# Mutating a nanobody against an archaeal thermonuclease family protein

The nanobody (VHH) covered a patch of β-strands, neighbouring loops and one side of a helix, rich in lysine and arginine with a few exposed hydrophobic side chains. That surface belongs to a thermonuclease family protein from Archaea, possibly a single domain of it.

Target: MVQRKKSVRRKVQKVIDGDTFTVRNRVGGSQYIRVAGVNAPEKGQRGYASAKKDLSKLKGKTVTLRPKAKSYGRTVADVIYKRKKLRDK

Starting nanobody: QVQLQESGGGSVQAGGSLKLSCAASGRTGRVLMWGWFRQAPGQDREFVATIEWNGSTDYADSVKGRFTISRDNAKNTGYLQMNSLKPEDTAVYYCAAIIADEDDPDSASRYWGQGTQVTVSS

The two are predicted to dock like this:
């Protein structure tokens, strides 16, 4: 049966910044997950460390990923934890 | 800290080739991913290619079959071989790297180089 976009569950491994983390097994062809709907500061910008610290609360936790697109070598996905989708406040 | 330095840019006639290099220096952990991006005047930065630690690659459709990304882990260096260059490939090329943080196995950081100009004349 041909599969279309599906949600998958993955453990958060490494956090890169406030909107990107890694998983062990690829999703959408990449181990790098870009959180859809979150635009975190880049390294060197105000708020970078705080945003990274916030996302880092998910390290070791299992999240549900719904892939949406590919961008900059990352899989852009909705990230759901405890039935809530991560997004900018 | 960690610095990325691009080299190998320059001018070439259409149909020609260039090889870009990006060297990581400073206190570096394992480079998890190398990437190349480019930016032409008046445009947003565009994805070109990535290579993961395990050798898996991804390319923008506009460069598939012409560009090859590679890495040399012993030299902490990423490469972009650009063949069959077109005037549309003219841009500043930026390398990026995602590098594991020292002393934290669950954290990594993204770094950007300063950019190198590639100009392809007809």
């Amino acid at each position: 049966m041909v599969q279309r976009k599906k949600s998958v569950r993955r453990k958060v491994q490494k956090v890169i910044d406030g909107d990107t983390f890694t998983v062990r097994n690829r999703v959408g062809g990449s181990q790098y997950i870009r959180v859809a709907g979150v635009n975190a500061p880049e390294k060197g910008q105000r708020g970078y460390a705080s945003a990274k610290k916030d996302l880092s609360k998910l390290k070791g936790k299992t999240v549900t990923l719904r892939p949406k697109a590919k961008s900059y070598g990352r899989t852009v996905a909705d990230v759901i934890y405890k039935r809530k989708k991560l997004r900018d406040k | 800290q960690v610095q990325l330095q691009e080299s190998g840019g320059g001018s070439v006639q259409a149909g020609g080739s260039l090889k870009l290099s990006c060297a990581a220096s400073g206190r570096t952990g394992r480079v998890l991913m190398w990437g190349w991006f480019r930016q032409a005047p008046g445009q947003d930065r565009e994805f070109v290619a990535t290579i993961e630690w395990n050798g898996s690659t991804d390319y923008a459709d506009s460069v598939k079959g012409r560009f090859t990304i590679s890495r040399d882990n012993a030299k902490n260096t990423g490469y972009l071989q650009m063949n069959s260059l077109k005037p549309e490939d003219t841009a500043v090329y930026y390398c990026a790297a995602i590098i594991a943080d020292e002393d934290d196995p669950d954290s990594a950081s993204r770094y950007w180089g300063q950019g190198t100009q590639v100009t392809v004349s007809s």

All structures and binding effects here were computed, and none was measured. Numbering is sequential along each chain and follows no antibody scheme. Every mutation was in the nanobody, and each variant was compared with the parent sequence, meaning the best design up to that point.

## 1. D106K and Y111H

In CDR3, Asp106 paired its backbone with target Val15 and lay against target Lys59, while Tyr111 rested on target Lys43. By the model, the double mutant was less likely to bind. It had no reliable docked structure. A lysine beside Lys59 may have been repelled, but the two mutations were not separated.

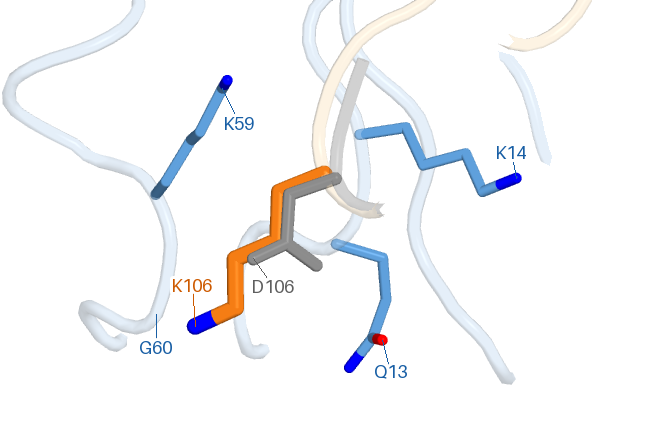
D106K near target Lys14, Lys59 and Gly60, with the old side chain gray, the new one orange and target residues blue. The close-ups each come from a single predicted structure, whose polar contacts are dashed; the discussion ignores those that don't recur across predictions.

## 2. S109D and R110Q

CDR3's Ser109 hydrogen-bonded to target Lys52, and Arg110 sat near the like-charged target Arg74. Replacing both was expected to reduce affinity sharply. No convincing binding mode emerged, so it was unclear why a more negative loop suited this basic surface so poorly.

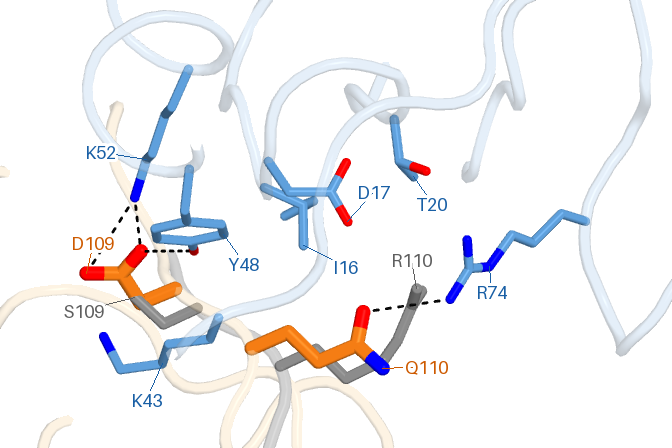
S109D and R110Q among target Asp17, Lys43, Lys52 and Arg74.

## 3. D58G and Y111N

Asp58 in CDR2 formed a salt bridge with target Lys70, and Tyr111 leaned on target Lys43. Predicted affinity was essentially unchanged, and the parent sequence stayed. Gly58 made no lasting contact, while Asn111 hydrogen-bonded to Lys43. Either the salt bridge mattered little or the new bond compensated.

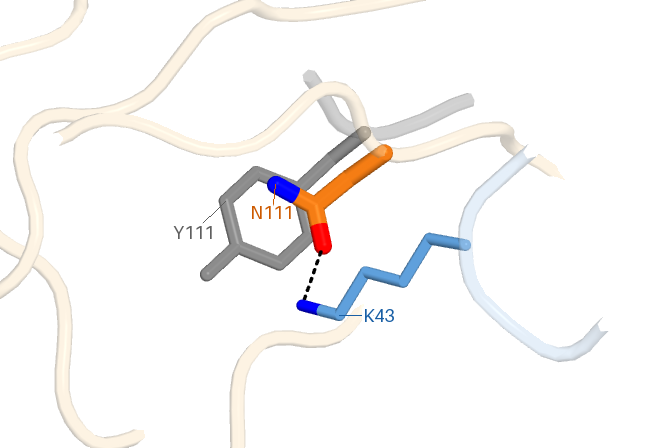
Y111N beside target Lys43.

## 4. N54D and D58H

Both mutations fell in CDR2, where Asn54 hydrogen-bonded to target Arg26 and Asp58 paired with target Lys70. The pair was expected to enhance affinity and was carried forward.

Asp54 now formed a salt bridge with Arg26, and His58 traded the Lys70 bridge for packing against target Ser30 and Gly73. A carboxylate suits arginine, and a flat ring can lie close to small residues, so either could have helped.

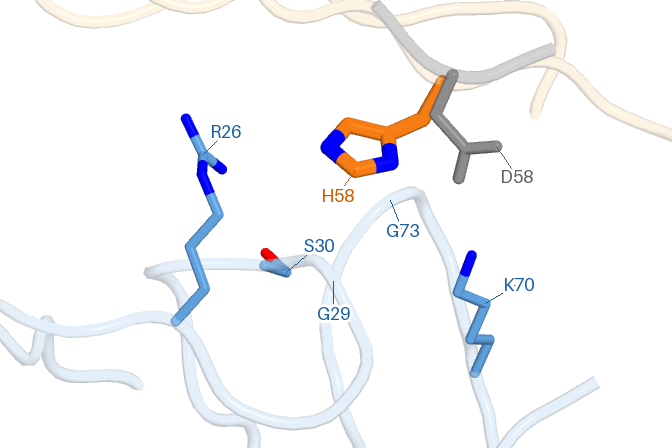
D58H with target Ser30, Lys70 and Gly73.

## 5. S109T and R110M

In the new parent sequence, Ser109 only grazed target Ile16, Lys43, Tyr48 and Lys52. Arg110, still near target Arg74, had a salt bridge to target Asp17. This variant was less likely to bind, by the model.

Thr109 touched Lys43 and hydrogen-bonded to Lys52, but Met110 merely brushed Ile16 and Lys43. Framework Phe47 also left target Gly73. Losing the Asp17 bridge was a plausible cost.

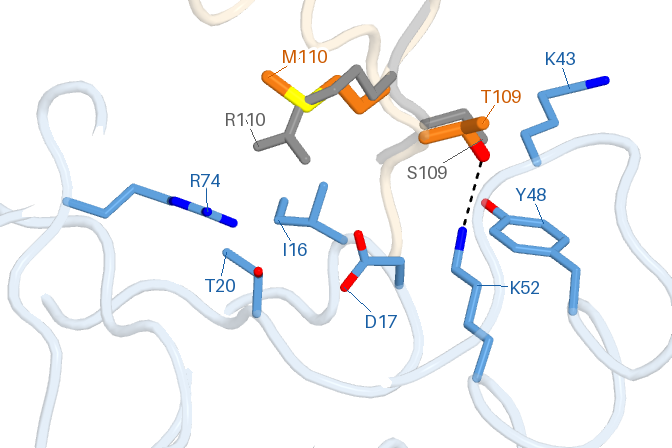
S109T and R110M near target Ile16, Asp17, Lys43 and Lys52.

## 6. T50M and S109G

Thr50 in CDR2 made glancing contact with target Tyr72 and Gly73, and Ser109 sat lightly against target Ile16, Lys43, Tyr48 and Lys52. The model rated this combination far less likely to bind. It could not place the nanobody with confidence. Methionine may have crowded the interface, or glycine may have loosened CDR3.

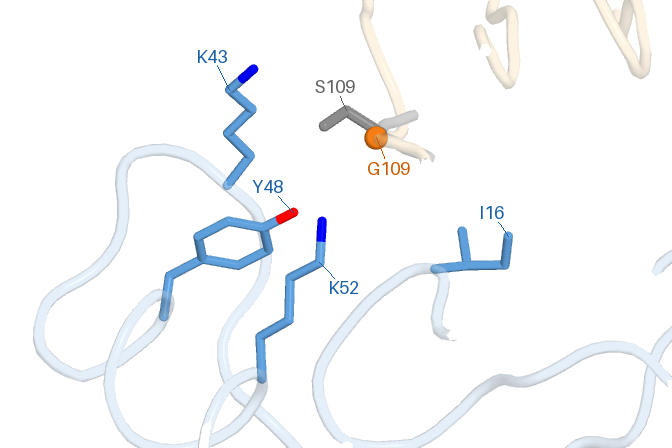
S109G with target Ile16, Lys43, Tyr48 and Lys52.

## 7. E52T and H58N

CDR2's Glu52 bridged to target Arg26 and lay against target Tyr32, while His58 covered target Ser30 and Gly73. Together the mutations were expected to reduce affinity. Thr52 lost the bridge and hardly reached Tyr32, and Asn58 kept only Gly73. The smaller side chains probably gave up both charge pairing and contact area.

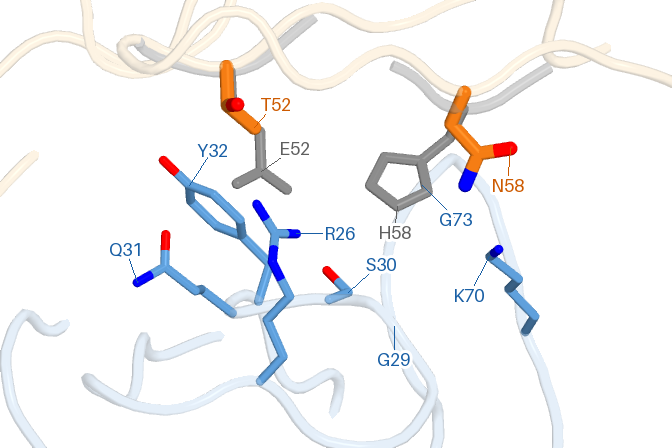
H58N and E52T near target Arg26, Ser30, Tyr32 and Gly73.

## 8. D106Y and S109F

Two aromatics entered CDR3, replacing Asp106, which contacted target Val15 and Lys59, and Ser109, which skimmed target Ile16, Lys43, Tyr48 and Lys52. A large drop in affinity was predicted. With no dependable complex, this variant alone could not show which ring was responsible.

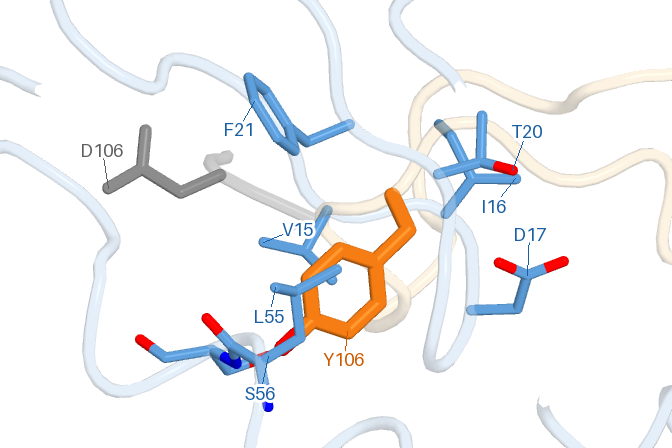
D106Y, with the variant laid onto the earlier design's pose, near target Val15, Ile16, Asp17 and Thr20.

## 9. S109F

Here only Ser109 changed, at its spot among target Ile16, Lys43, Tyr48 and Lys52. The single mutant was much less likely to bind, by the model. Again the nanobody found no clear placement. The serine's light contacts apparently did not mean there was room for a phenyl ring.

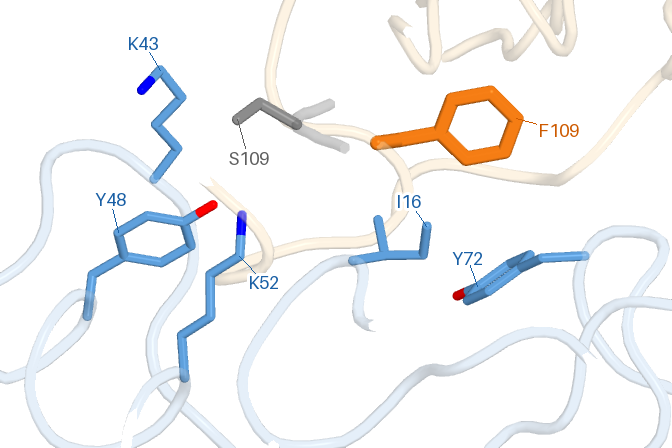
S109F, with the variant laid onto the earlier design's pose, among target Ile16, Lys43, Tyr48 and Lys52.

## 10. D106Y

Asp106, backbone-paired with target Val15 and resting on target Lys59, was mutated alone. The tyrosine was expected to enhance affinity, and this became the parent sequence.

Tyr106 kept both contacts and added target Gly60. Its ring probably offered more surface to the lysine's aliphatic stem. In variant 8, S109F had evidently masked a useful mutation.

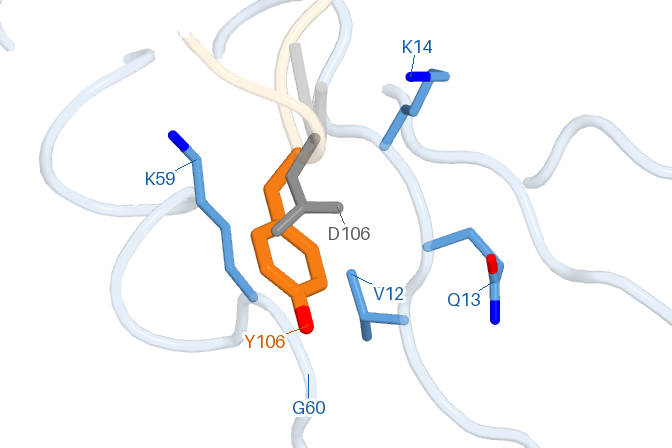
D106Y against target Lys14, Lys59 and Gly60.

## 11. S56R and S109T

Ser56 in CDR2 hydrogen-bonded to target Arg26, and Ser109 still had only faint contacts, including target Lys43. By the model, this variant was more likely to bind, and both mutations were kept.

Thr109 packed against Lys43, perhaps filling a small gap with its extra methyl group. Arg56 lay against Arg26 despite their like charges. Arginines can stack, and the nanobody's nearby Glu52 and Asp54 may have eased the repulsion, but neither mutation was tested alone.

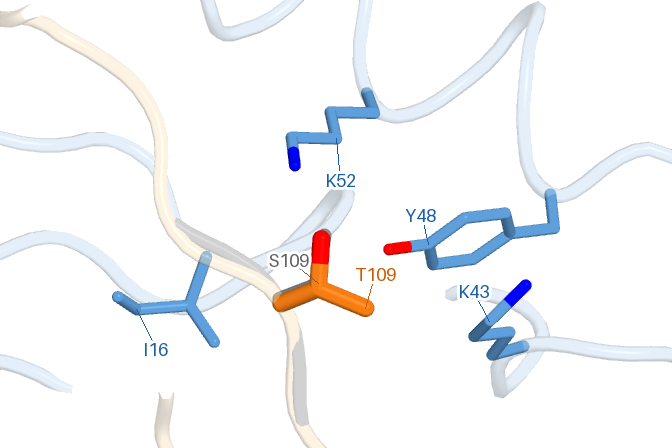
S109T with target Ile16, Lys43, Tyr48 and Lys52.

## 12. T28I and P105I

Thr28 in CDR1 had no consistent target contact, and Pro105 in CDR3 hydrogen-bonded through its backbone to target Lys14. No real change in affinity was expected, so neither mutation was adopted. Ile28 stayed uninvolved and Ile105 kept the backbone bond. The nanobody's Tyr106 regained a contact with target Gly60, without evident benefit.

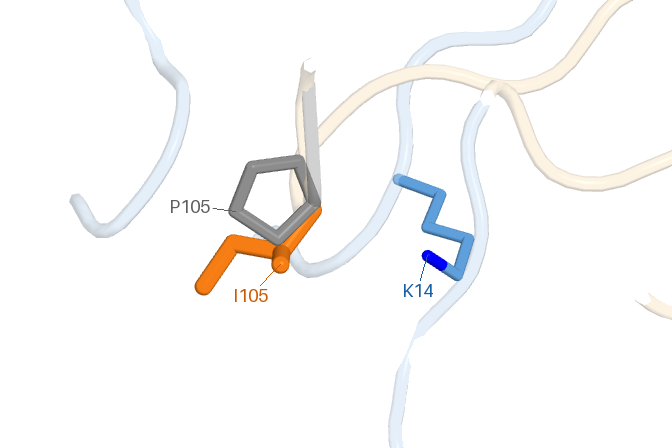
P105I beside target Lys14.

## 13. R56L and R110I

Arg56 rested on target Arg26. Arg110 lay on target Ile16 and bridged to target Asp17, close to target Arg74. The swaps were expected to reduce affinity substantially.

Leu56 still touched Arg26 and Ile110 still touched Ile16, but the Asp17 bridge was gone. As in variant 5, that bridge may have been worth more than relief from like charges.

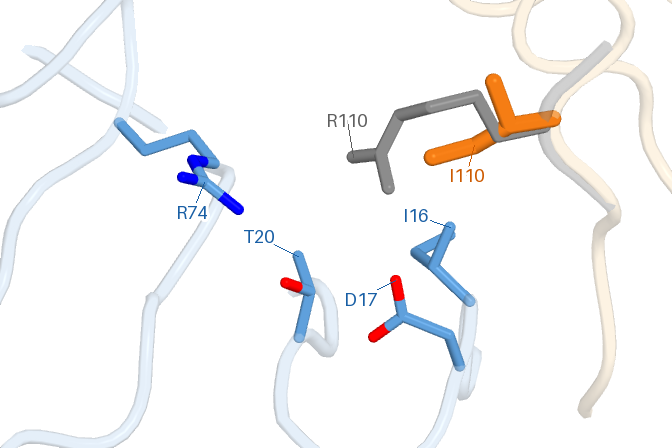
R110I near target Ile16, Asp17 and Arg74.

## 14. D104N and S107N

In CDR3, Asp104 formed a salt bridge with target Lys59, and Ser107 hydrogen-bonded to target Lys52. The model made this variant far less likely to bind.

Asn107 kept its hydrogen bond, but Asn104 lost steady contact, and the nanobody's Asp101 no longer bridged to Lys52. Losing charge pairs with both lysines was the likely reason.

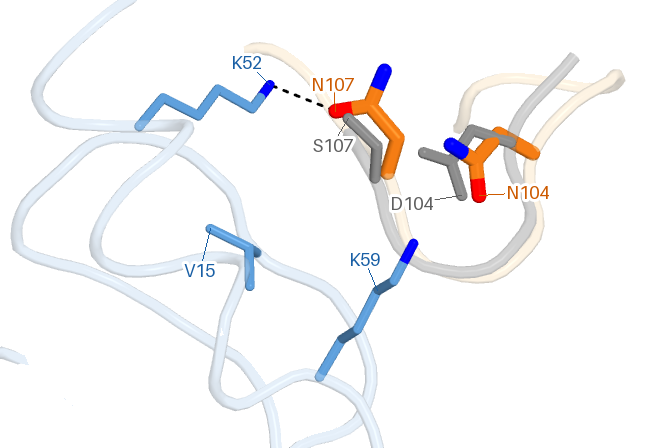
S107N and D104N with target Val15, Lys52 and Lys59.

## 15. Y106T and R110W

Tyr106 contacted target Val15 and Lys59, while Arg110 contacted target Ile16 and Asp17. Predicted affinity fell steeply.

Thr106 kept its contacts and added hydrogen bonds to Lys59, whereas Trp110 retained only Ile16. The new bonds apparently could not make up for losing the tyrosine ring, the Asp17 bridge or both.

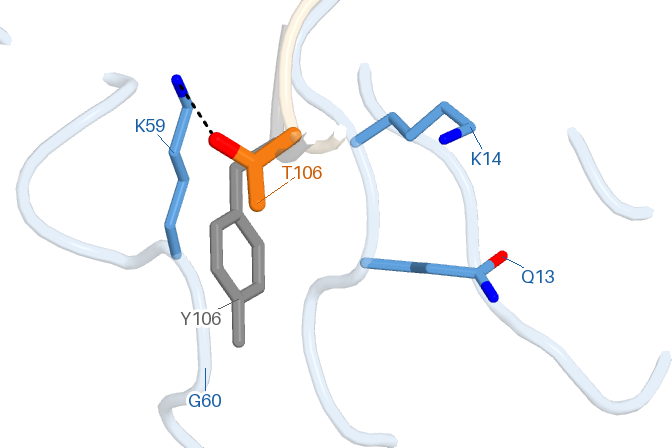
Y106T near target Lys14, Lys59 and Gly60.

## 16. L32Y

Leu32 in CDR1 rested against target Lys14. With tyrosine there, the nanobody was much less likely to bind, by the model.

The new ring still touched Lys14, and Thr109 gained a hydrogen bond to target Lys52, but the nanobody's Glu52 came off target Tyr32. Extra bulk may have shifted the loops, though these small contact changes hardly explained so large an effect.

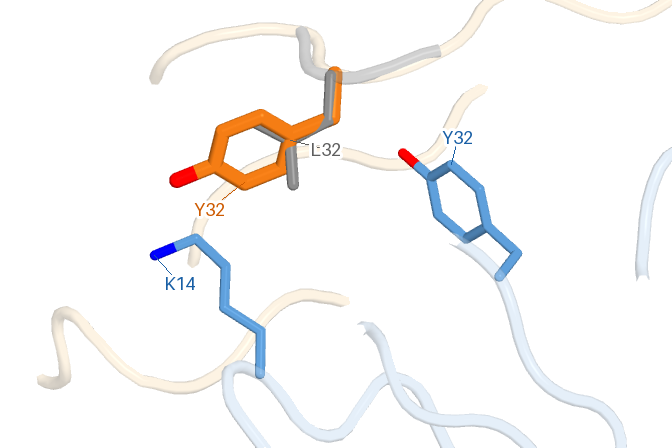
L32Y with target Lys14 and Tyr32.

## 17. D54R and I98P

Asp54 paired with target Arg26, and Ile98 in CDR3 spanned target Ile16 and Tyr32. These mutations were expected to reduce affinity greatly.

Arg54 held no stable contact, Pro98 reached only Ile16, and the nanobody's Tyr111 left target Lys43. Charge reversal beside Arg26 and a proline constraining CDR3 were both plausible causes.

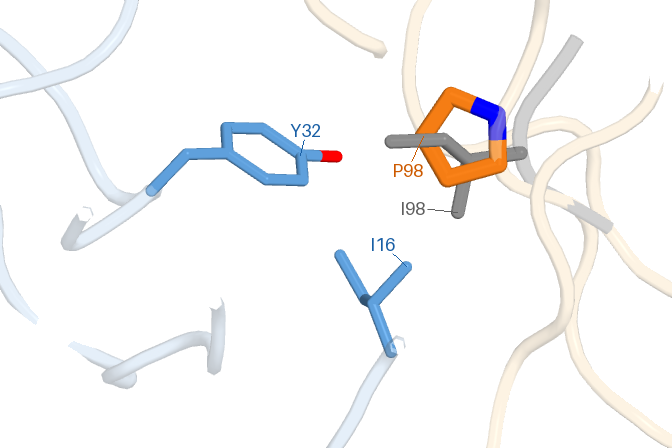
I98P with target Ile16 and Tyr32.

## 18. E52Q and I98L

Glu52 bridged to target Arg26 and touched target Tyr32, while Ile98 lay on target Ile16 and Tyr32. The modelled chance of binding dropped a long way. No trustworthy complex was obtained. Although both swaps look conservative, glutamine removes a charge and leucine moves a branch point, and either might have mattered.

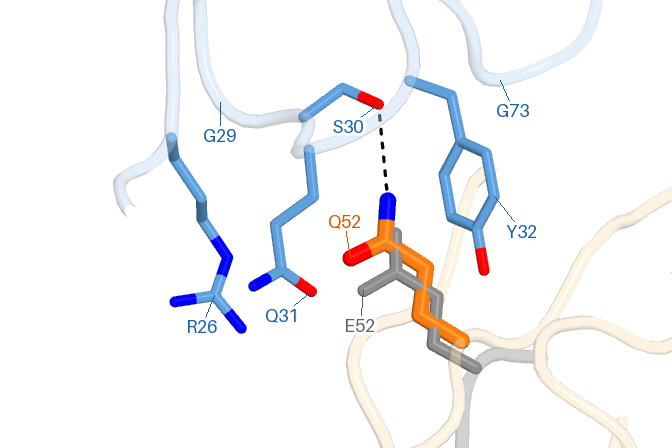
E52Q near target Arg26, Ser30 and Tyr32.

## 19. P105I

Pro105, whose backbone hydrogen-bonded to target Lys14, was replaced on its own. The variant was about as likely to bind as the parent sequence, by the model, and was not kept. Ile105 preserved the bond, and the nanobody's Ala108 picked up contact with Lys14. A backbone interaction presumably made few demands on this side chain.

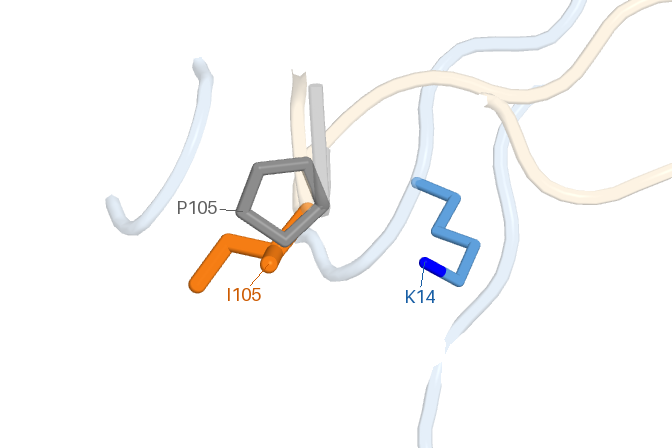
P105I next to target Lys14.

## The best design and what this target wants

The best design was variant 11, carrying N54D, S56R, D58H, D106Y and S109T. It was expected to have far higher affinity than the starting nanobody, although its predicted interface was only moderately confident.

Final nanobody: QVQLQESGGGSVQAGGSLKLSCAASGRTGRVLMWGWFRQAPGQDREFVATIEWDGRTHYADSVKGRFTISRDNAKNTGYLQMNSLKPEDTAVYYCAAIIADEDDPYSATRYWGQGTQVTVSS

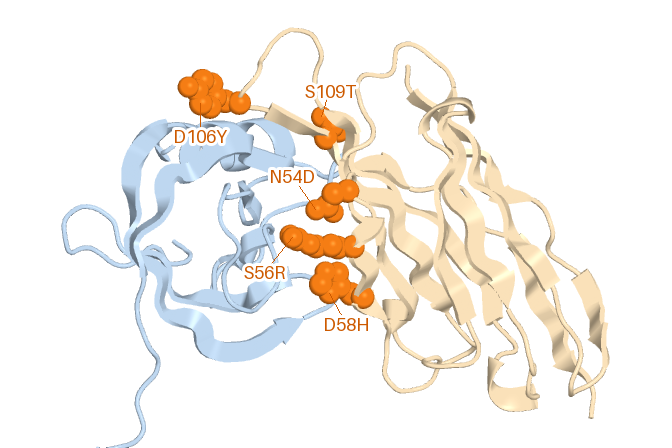
The whole final complex, with the target pale blue, the nanobody pale orange and side chains that differ from the start as orange spheres.

The predictions favored specific charge pairs: nanobody Glu52 and Asp54 with target Arg26, Asp101 with target Lys52, Asp104 with target Lys59, and Arg110 with target Asp17. Every variant replacing Arg110 fared worse, though each carried a second mutation. The bridge to target Lys70 appeared dispensable.

In CDR3, the backbone at 106 and 108 paired with target Val15. The predictions favored tyrosine at 106 over target Lys59, the only gain traced to a single mutation, and a small hydroxyl side chain at 109. Elsewhere, the best design had Leu32 on target Lys14, Ile98 across target Ile16 and Tyr32, Met33 also on that tyrosine, and framework Phe37 and Phe47 on target Tyr72. Arg56 and His58 came in with improving pairs, so their individual value remained uncertain, while position 105 accepted proline or isoleucine.

The predictions argued most directly against phenylalanine at 109 and tyrosine at 32. On the evidence of paired mutations, they also argued against neutralizing or reversing the nanobody's charges at 52, 54, 104 and 110.